Designing an antibody against a DUF3368 protein

A phenylalanine sits in a loop of our target, a bacterial DUF3368 domain-containing protein, just ahead of a helix lined with leucines and lysines. What should an antibody Fv offer such a surface?

Target sequence: MIIISDTSPLCYLILIDCIDILPQLYGNVIITEAVYQELQAEATPEIVKKWIKNPPNWLIIETINDLSDTELDKLDQGEKEAIILAEEIKADLVILDDKIARNIANKRGLKIIGLLGILGNAAQNNLIDLSTKITELQQTSFFISPKLLNLVRKKFNLE

Starting antibody: VH: QITLKESGPTLVKPTQTLTLTCTFSGFSLSTDLIAVSWIRQPPGKALEWLASITSVGDTDNNPSLKSRLTVTKDTSKNQVVLTMTNMDPVDTATYYCAREGVTENGILPADIWGQGTLVTVSS VL: DIQMTQSPSSLSTSVGDRVTITCRASQDIKPALAWYQQKPGKAPKLLIYAADNLESGVASRFSGSGSGTDFTFTISSLQPEDVATYFCQQNYDEEQTFGQGTKLEIK

Co-folded model of the target and the binder:
Amino acid sequence: MIIISDTSPLCYLILIDCIDILPQLYGNVIITEAVYQELQAEATPEIVKKWIKNPPNWLIIETINDLSDTELDKLDQGEKEAIILAEEIKADLVILDDKIARNIANKRGLKIIGLLGILGNAAQNNLIDLSTKITELQQTSFFISPKLLNLVRKKFNLE
Amino acid sequence: QITLKESGPTLVKPTQTLTLTCTFSGFSLSTDLIAVSWIRQPPGKALEWLASITSVGDTDNNPSLKSRLTVTKDTSKNQVVLTMTNMDPVDTATYYCAREGVTENGILPADIWGQGTLVTVSS
Amino acid sequence: DIQMTQSPSSLSTSVGDRVTITCRASQDIKPALAWYQQKPGKAPKLLIYAADNLESGVASRFSGSGSGTDFTFTISSLQPEDVATYFCQQNYDEEQTFGQGTKLEIK
Repeated sequence: MIIISDTSPLCYLILIDCIDILPQLYGNVIITEAVYQELQAEATPEIVKKWIKNPPNWLIIETINDLSDTELDKLDQGEKEAIILAEEIKADLVILDDKIARNIANKRGLKIIGLLGILGNAAQNNLIDLSTKITELQQTSFFISPKLLNLVRKKFNLE
Repeated sequence: QITLKESGPTLVKPTQTLTLTCTFSGFSLSTDLIAVSWIRQPPGKALEWLASITSVGDTDNNPSLKSRLTVTKDTSKNQVVLTMTNMDPVDTATYYCAREGVTENGILPADIWGQGTLVTVSS
Repeated sequence: DIQMTQSPSSLSTSVGDRVTITCRASQDIKPALAWYQQKPGKAPKLLIYAADNLESGVASRFSGSGSGTDFTFTISSLQPEDVATYFCQQNYDEEQTFGQGTKLEIK
């Protein structure tokens, strides 16, 4: 299973101390060089920068061969490279949260999942307690409306 | 490409029950974190949210309309159905269905709308 | 329920002018506010979600700001094709309340 991730889902999973669900759900996860650099950026939280200093064996860093795609120019570099690589290697799944990036990826036939979908799947597999992790997520910059929270809990048969 | 289209009667008599169908394509109410909502607009007036149904079948109705509203889905037909009982001339409006998709900001805005259908309630 | 108070109810101004429309929520809705444009006989079109995020294909002269209870929608330089009614909508809870709308016209 070929899975590619953007930056922000990884950051949040590290912040709430559940990044290890990714290898349990998907095995290896691929990021691009742009995503790798964004995880190390000055503004990136220190706990994330500390984590990426010693990347785990399941995190694969890939480079891409062709960056020429004008439709993607309005996306940040991590999102742009994730979509380009996903098309190049025919990824089975791309982890994206940005609405514009998700819309472009979807129009191109890419399969997408967001952070909340990953957390829901992990909870269904008894890897995490969803309520606990949502509470932790709400202590970060991540917002989740009461409506969306209820939808996620019911979609994954959790309350 | 994502589309939604409203269908049903354009003229209803007072006290009758209105049934409108929203037929959509380009997304699935079985697999996504998504909802479909019904919104109406009386001629020259503001938009009023009526009801919504999520991909898990959970429904919410505008409390000011009491229990006049029922929303159901038929996932195999890509349809959502609004039923509104005891219609009155004040319910004359254009009725829209809209998709509510998840964003990175943790909300579900109505991002794609049907063209709307005018329903007139008169004797 | 969450009430949305939009002002002004109507606005008439000139091409090239800066347009400002405000929306106030009766309680803290965080960033959960959307702005819509509706032209006569057409369905509403999403312009801005989560207070300040521009929807795909929307011109950069449109912008939004605010958080909590007070939100602002701006057209930096009015164009003839921007004649429409504009609505805000809260996306915080299930009821998704709309503002009453602002009818924008050119003098």

Every structure and binding change here is a computer prediction, not an observation. Numbering is sequential along each chain. Antibody residues are marked heavy or light, and all others are the target's. Each trial modifies the current lead, initially the starting antibody, and is compared with it. Replacements carry forward only where stated.

What follows from heavy p.Thr31Trp and p.Asp58Leu? The threonine's backbone hydrogen-bonds to Lys155, while the aspartate bonds to Asn150 and forms a salt bridge with Lys154.

Result: The pair is predicted to impair binding severely. Tryptophan reaches Lys111, and leucine rests against Leu151, Lys154 and Lys155, but this packing probably cannot repay the lost polar bonds.

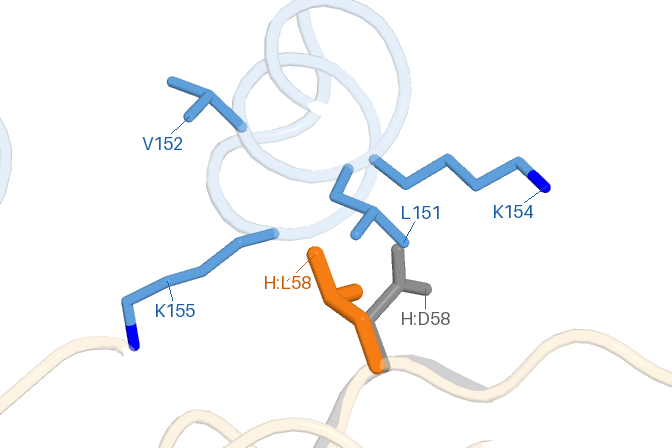
Heavy p.Asp58Leu is shown with the old binder overlaid on the new pose, the old side chain gray, the new orange, and target Leu151, Val152, Lys154 and Lys155 blue. The close-ups each come from a single predicted structure, whose polar contacts are dashed; only those that persist from model to model count as bonds in the text.

What about light p.Pro31Val and p.Asp93Gln? The proline lies against Phe143, and the aspartate has no lasting contact.

Result: They are predicted to be neutral. Valine only grazes Phe143 and glutamine Lys147, while light Glu94 gains a hydrogen bond to Asn150, perhaps offsetting the looser packing.

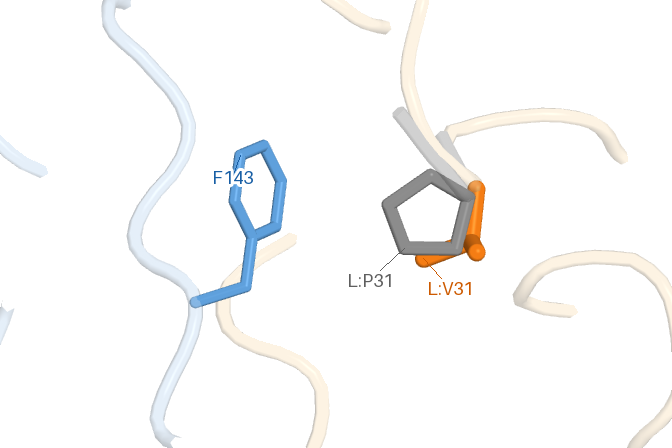
Light p.Pro31Val appears beside Phe143.

How do heavy p.Leu33Val and p.Ile107Ser fare with light p.Asn91Leu and p.Glu94Tyr? The leucine touches Leu151, Val152 and Lys155, the isoleucine Phe143, the glutamate Lys147, and the asparagine, faintly, Ser145.

Result: This variant is predicted to bind far worse. Tyrosine meets Pro146 and Lys147, but valine misses Val152 and serine gives up Phe143. Shrinking two hydrophobic side chains may be the cost, though neither is tested alone.

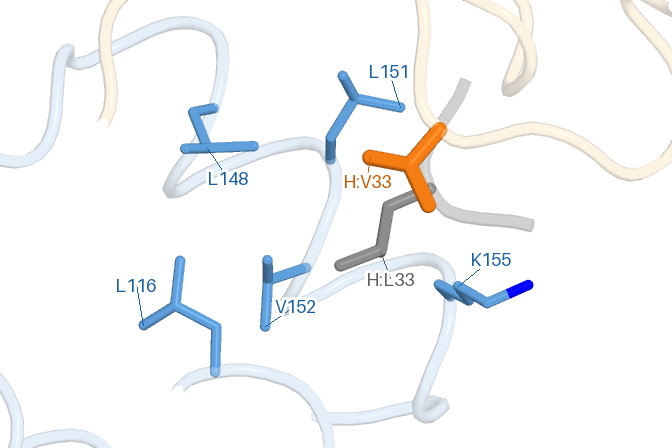
Heavy p.Leu33Val is drawn with Leu116, Leu148, Leu151, Val152 and Lys155.

In CDR-H3, what do heavy p.Asn105Tyr and p.Gly106Gln do? The asparagine brushes Phe143, and the glycine's backbone hydrogen-bonds with Ser145.

Result: They are predicted to diminish binding sharply. No reliable pose emerges, so contacts cannot tell us why.

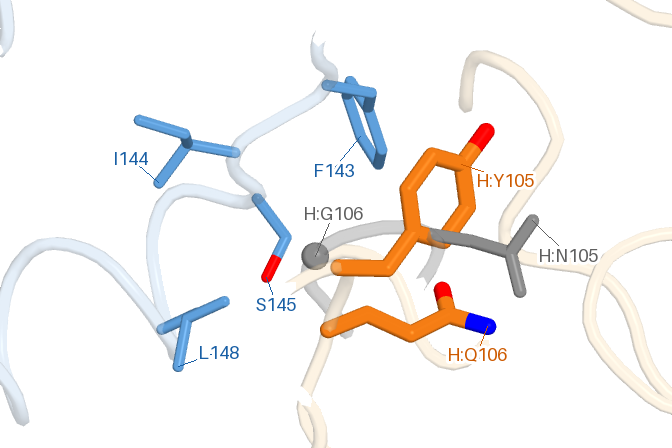
Heavy p.Asn105Tyr and p.Gly106Gln appear with Phe143, Ile144, Ser145 and Leu148.

And if heavy p.Gly106Gln, at that Ser145 contact, comes with heavy p.Thr103Arg, where threonine leans on Lys99?

Result: The combination is predicted to be strongly deleterious, and its pose is again uncertain. Suspicion falls on the shared glutamine, though arginine might also repel Lys99.

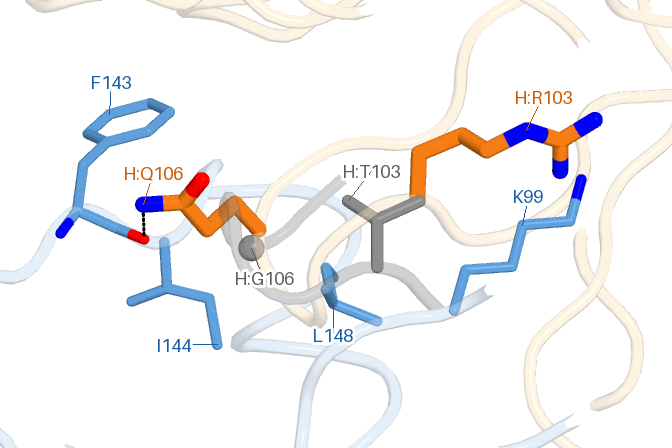
Heavy p.Thr103Arg and p.Gly106Gln appear with Lys99, Phe143, Ile144 and Leu148.

What should we expect of heavy p.Ser30Asp and p.Gly101Val? The serine just reaches Lys155, and the glycine has no regular partner.

Result: The pair is predicted to improve binding and enters the current lead. Aspartate only grazes Lys155 and valine Lys99, so contacts explain little. Charge attraction or a stiffer CDR-H3 may contribute.

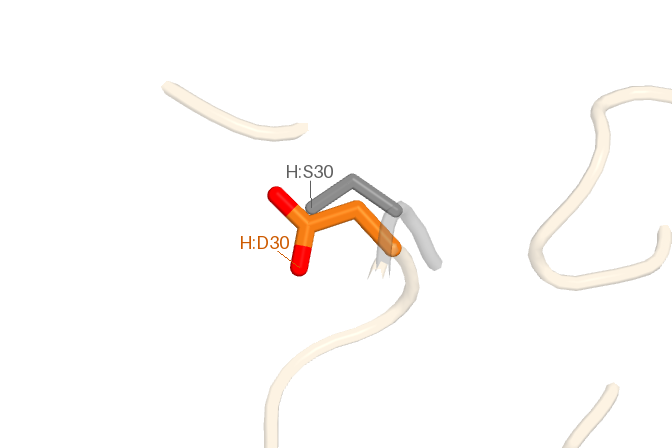
Heavy p.Ser30Asp is shown with no target residue near enough to draw.

What of heavy p.Thr31Asp with light p.Lys30Tyr? The threonine's backbone bonds to Lys155, and the antibody's lysine lies along Phe143.

Result: These are predicted to boost binding, and both are kept. Aspartate skims Asn106 and Lys155, and tyrosine skims Phe143. Neighbouring heavy Asp32 now forms a salt bridge with Arg102, touches Ile113 and bonds to the Gly114 backbone. That anchor plausibly outweighs losses elsewhere, including the bridge from heavy Asp58 to Lys154.

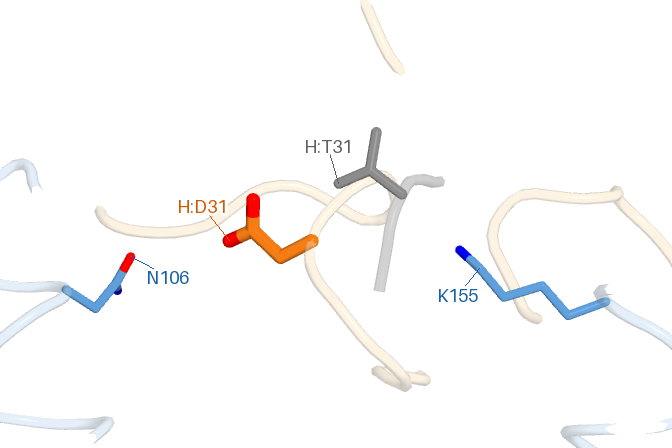
Heavy p.Thr31Asp appears beside Asn106 and Lys155.

Where do heavy p.Asp60Tyr and light p.Pro31His take us? The aspartate bonds to Asn150 and pairs with Lys154, while the proline touches Phe143.

Result: The variant is predicted to bind about as well. Tyrosine settles against Lys154, and both histidine and light Tyr30 meet Phe143, so packing may compensate for the lost polar bonds.

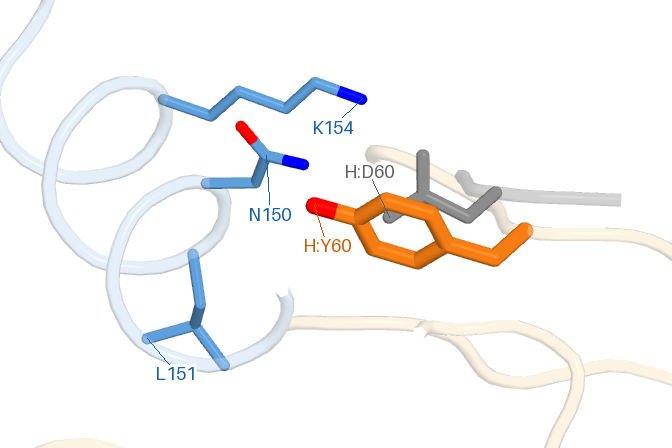
Heavy p.Asp60Tyr is drawn with Asn150, Leu151 and Lys154.

What happens with heavy p.Asp58Trp and p.Glu100His plus light p.Tyr92Phe and p.Gln96Asp? The original aspartate touches Lys154. The others hold Lys147: glutamate by a salt bridge, glutamine by a hydrogen bond, and tyrosine through its backbone while also contacting Phe143 and Pro146.

Result: The set is predicted to impair binding greatly, leaving no dependable pose. Disturbing the partners of Lys147 is one possible cause, and tryptophan's bulk is another.

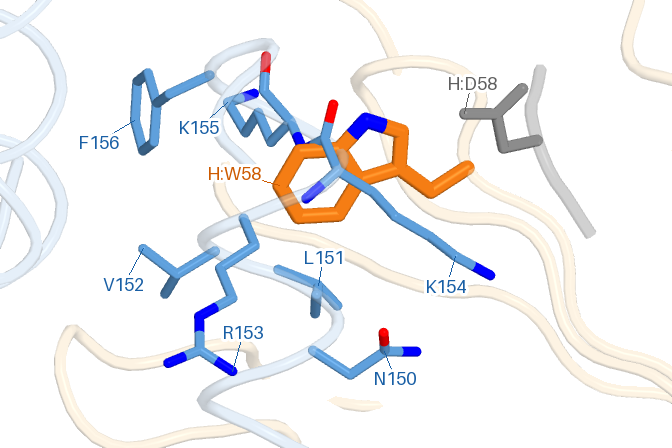
Heavy p.Asp58Trp is overlaid on the earlier design's pose, beside Asn150 through Phe156.

How does heavy p.Asp60Tyr combine with heavy p.Gly106Asn? The aspartate holds Asn150 and Lys154, and the glycine holds Ser145.

Result: The effect is predicted to be neutral. Tyrosine loses steady contact, but asparagine keeps the backbone pairing with Ser145, bonds to the Phe143 backbone and nestles against Phe142, Ile144 and Leu148. Apparently glycine is not essential if its successor preserves that pairing.

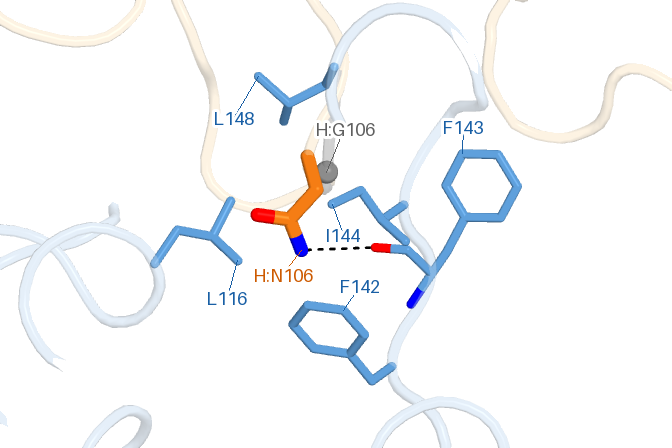
Heavy p.Gly106Asn appears among Leu116, Phe142, Phe143, Ile144 and Leu148.

What if heavy p.Asp60Tyr instead accompanies heavy p.Glu104Asp? The glutamate lies against Asp97 and the like-charged Asp98, pairs backbones with Asp97, and hydrogen-bonds to the Lys99 backbone.

Result: This design is predicted to bind much worse. The new aspartate keeps all but the Lys99 bond, tyrosine meets Lys147 and Asn150, and heavy Asp32 loses Ile113 and Gly114. Since the tyrosine is tolerated in other pairings, the acid's shorter reach is the likelier cause.

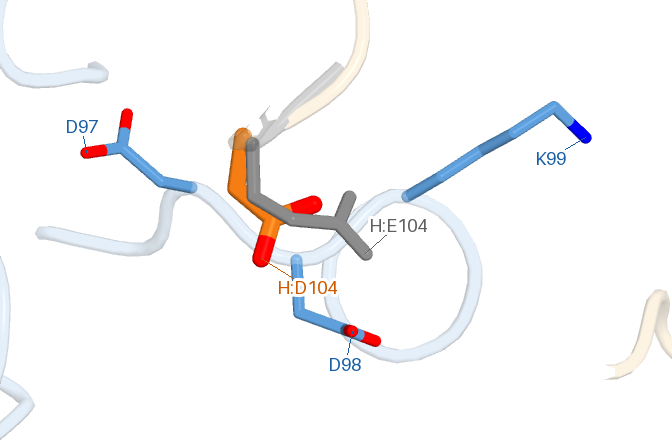
Heavy p.Glu104Asp appears beside Asp97, Asp98 and Lys99.

What comes of heavy p.Leu33Phe, p.Ser55Gly and p.Asp60Tyr with light p.Asn91Arg? Leucine now contacts Leu116, Leu151 and Val152, and aspartate holds Asn150 and Lys154. Serine brushes Lys155, and asparagine brushes Ser145 and Lys147.

Result: Together they are predicted to be highly deleterious. Phenylalanine additionally reaches Gly117, Leu148, Lys155 and Phe156, but heavy Asp32 loses Ile113 and Gly114, and arginine sits near positive Lys147. Crowding or repulsion could outweigh the wider contact.

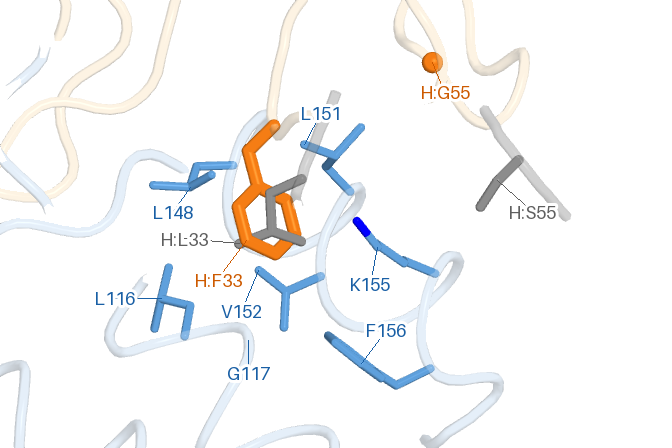
Heavy p.Leu33Phe and p.Ser55Gly appear with Leu116, Gly117, Leu148, Leu151, Val152, Lys155 and Phe156.

How about heavy p.Thr103Asn and light p.Tyr30Arg? The threonine rests on Lys99, and the tyrosine skims Phe143.

Result: They are predicted to diminish binding greatly. Asparagine still meets Lys99 and arginine lies against Phe143, so the contacts offer no clear explanation. Added positive charge may suit this lysine-rich site poorly.

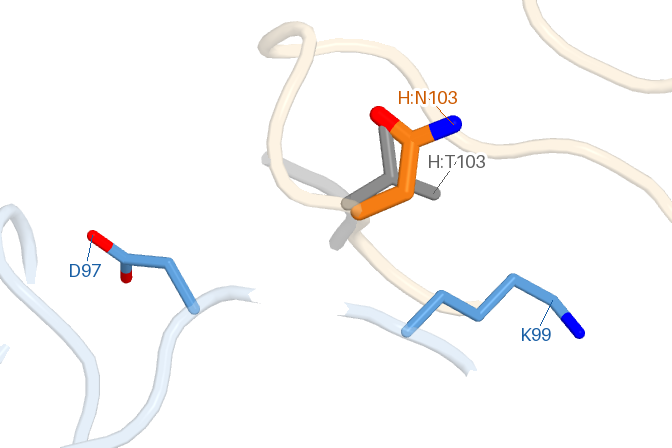
Heavy p.Thr103Asn is drawn with Asp97 and Lys99.

What do heavy p.Ser55Thr and p.Asn105Arg bring? The old residues have only glancing contact with Lys155 and Phe143, respectively.

Result: The exchange is predicted to leave binding about the same. Both newcomers stay equally peripheral, which probably explains why arginine is tolerated here.

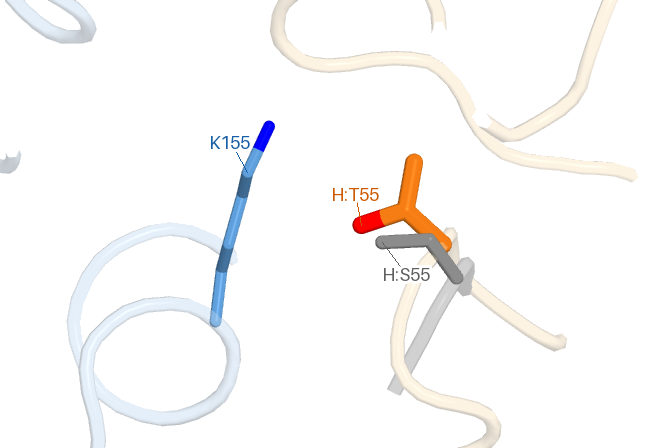
Heavy p.Ser55Thr appears beside Lys155.

And heavy p.Asp32Ser with p.Glu104Tyr? The aspartate engages Arg102, Ile113 and Gly114, and the glutamate engages Asp97, Asp98 and the Lys99 backbone.

Result: The pair is predicted to impair binding severely. Serine abandons all three partners and merely grazes Lys155, while tyrosine keeps Asp97 and Asp98 but lacks the Lys99 bond. Either loss could be responsible.

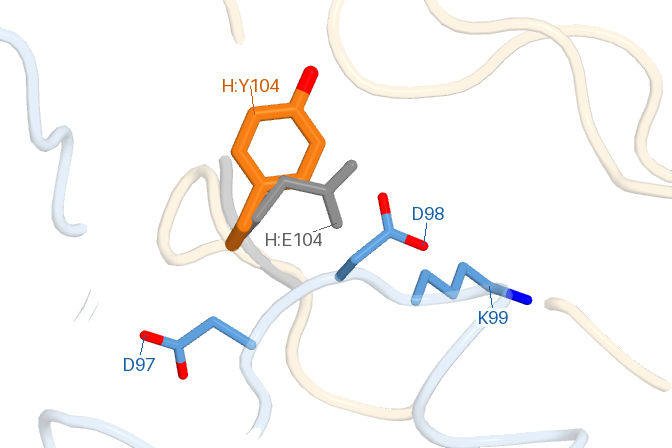
Heavy p.Glu104Tyr is drawn with Asp97, Asp98 and Lys99.

What follows from heavy p.Ala35Leu, p.Thr54Asn and p.Val102Ala with light p.Pro31His? The old alanine scarcely reaches Leu151, while threonine touches Leu151, valine Leu148 and proline Phe143.

Result: This variant is predicted to bind better and becomes the current lead. Leucine now packs against Leu151, and the other three positions keep their partners. Heavy Leu108 regains Leu148, and light Tyr30 closes on Phe143 as heavy Ile107 leaves it. Fuller hydrophobic packing is a plausible reason, though no single replacement can take the credit.

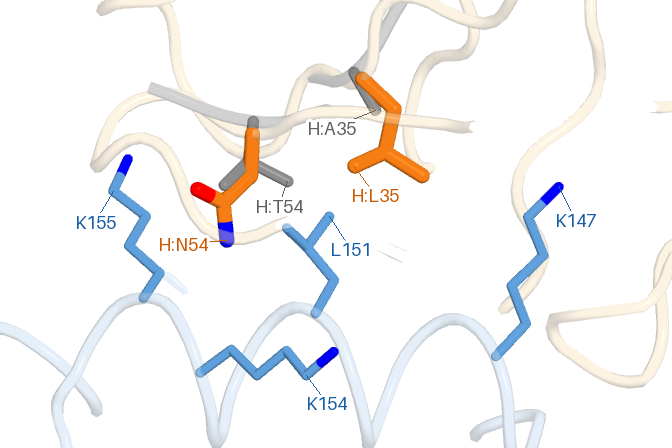
Heavy p.Ala35Leu and p.Thr54Asn appear with Lys147, Leu151, Lys154 and Lys155.

That design is the best overall and is predicted to bind far better than the start. It carries heavy p.Ser30Asp, p.Thr31Asp, p.Ala35Leu, p.Thr54Asn, p.Gly101Val and p.Val102Ala, with light p.Lys30Tyr and p.Pro31His.

Final antibody: VH: QITLKESGPTLVKPTQTLTLTCTFSGFSLDDDLILVSWIRQPPGKALEWLASINSVGDTDNNPSLKSRLTVTKDTSKNQVVLTMTNMDPVDTATYYCAREVATENGILPADIWGQGTLVTVSS VL: DIQMTQSPSSLSTSVGDRVTITCRASQDIYHALAWYQQKPGKAPKLLIYAADNLESGVASRFSGSGSGTDFTFTISSLQPEDVATYFCQQNYDEEQTFGQGTKLEIK

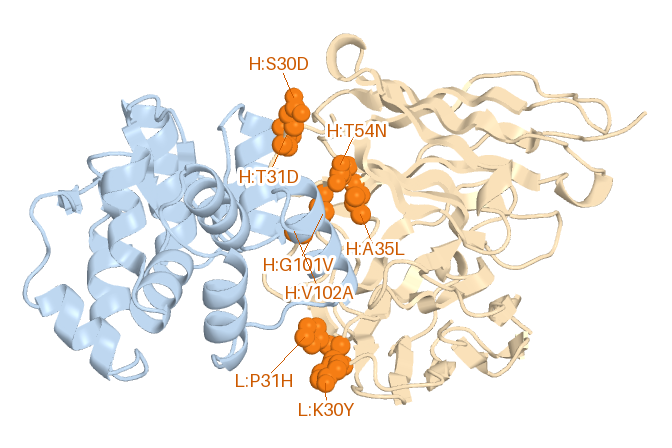
The whole final complex shows the target in pale blue, the binder in pale orange and side chains that differ from the start as orange spheres.

So what does this target want? The predictions favor acids facing its basic residues: heavy Asp32 at Arg102, heavy Glu100 at Lys147, and heavy Asp111 and light Glu55 at Lys99, with further acids in CDR-H1. They favor leucines at heavy 33, 35 and 108 over the patch around Leu151, and rings at light 30, 31 and 92 around Phe143. In CDR-H3, they favor heavy Glu104, long enough to reach the Lys99 backbone, and glycine or asparagine at heavy 106 to pair with Ser145.

Although these lessons come from combined replacements, the predictions argue against glutamine at heavy 106, resizing heavy Leu33, putting positive charge beside Lys147, and giving up the polar bonds of heavy Asp32 or heavy Glu104.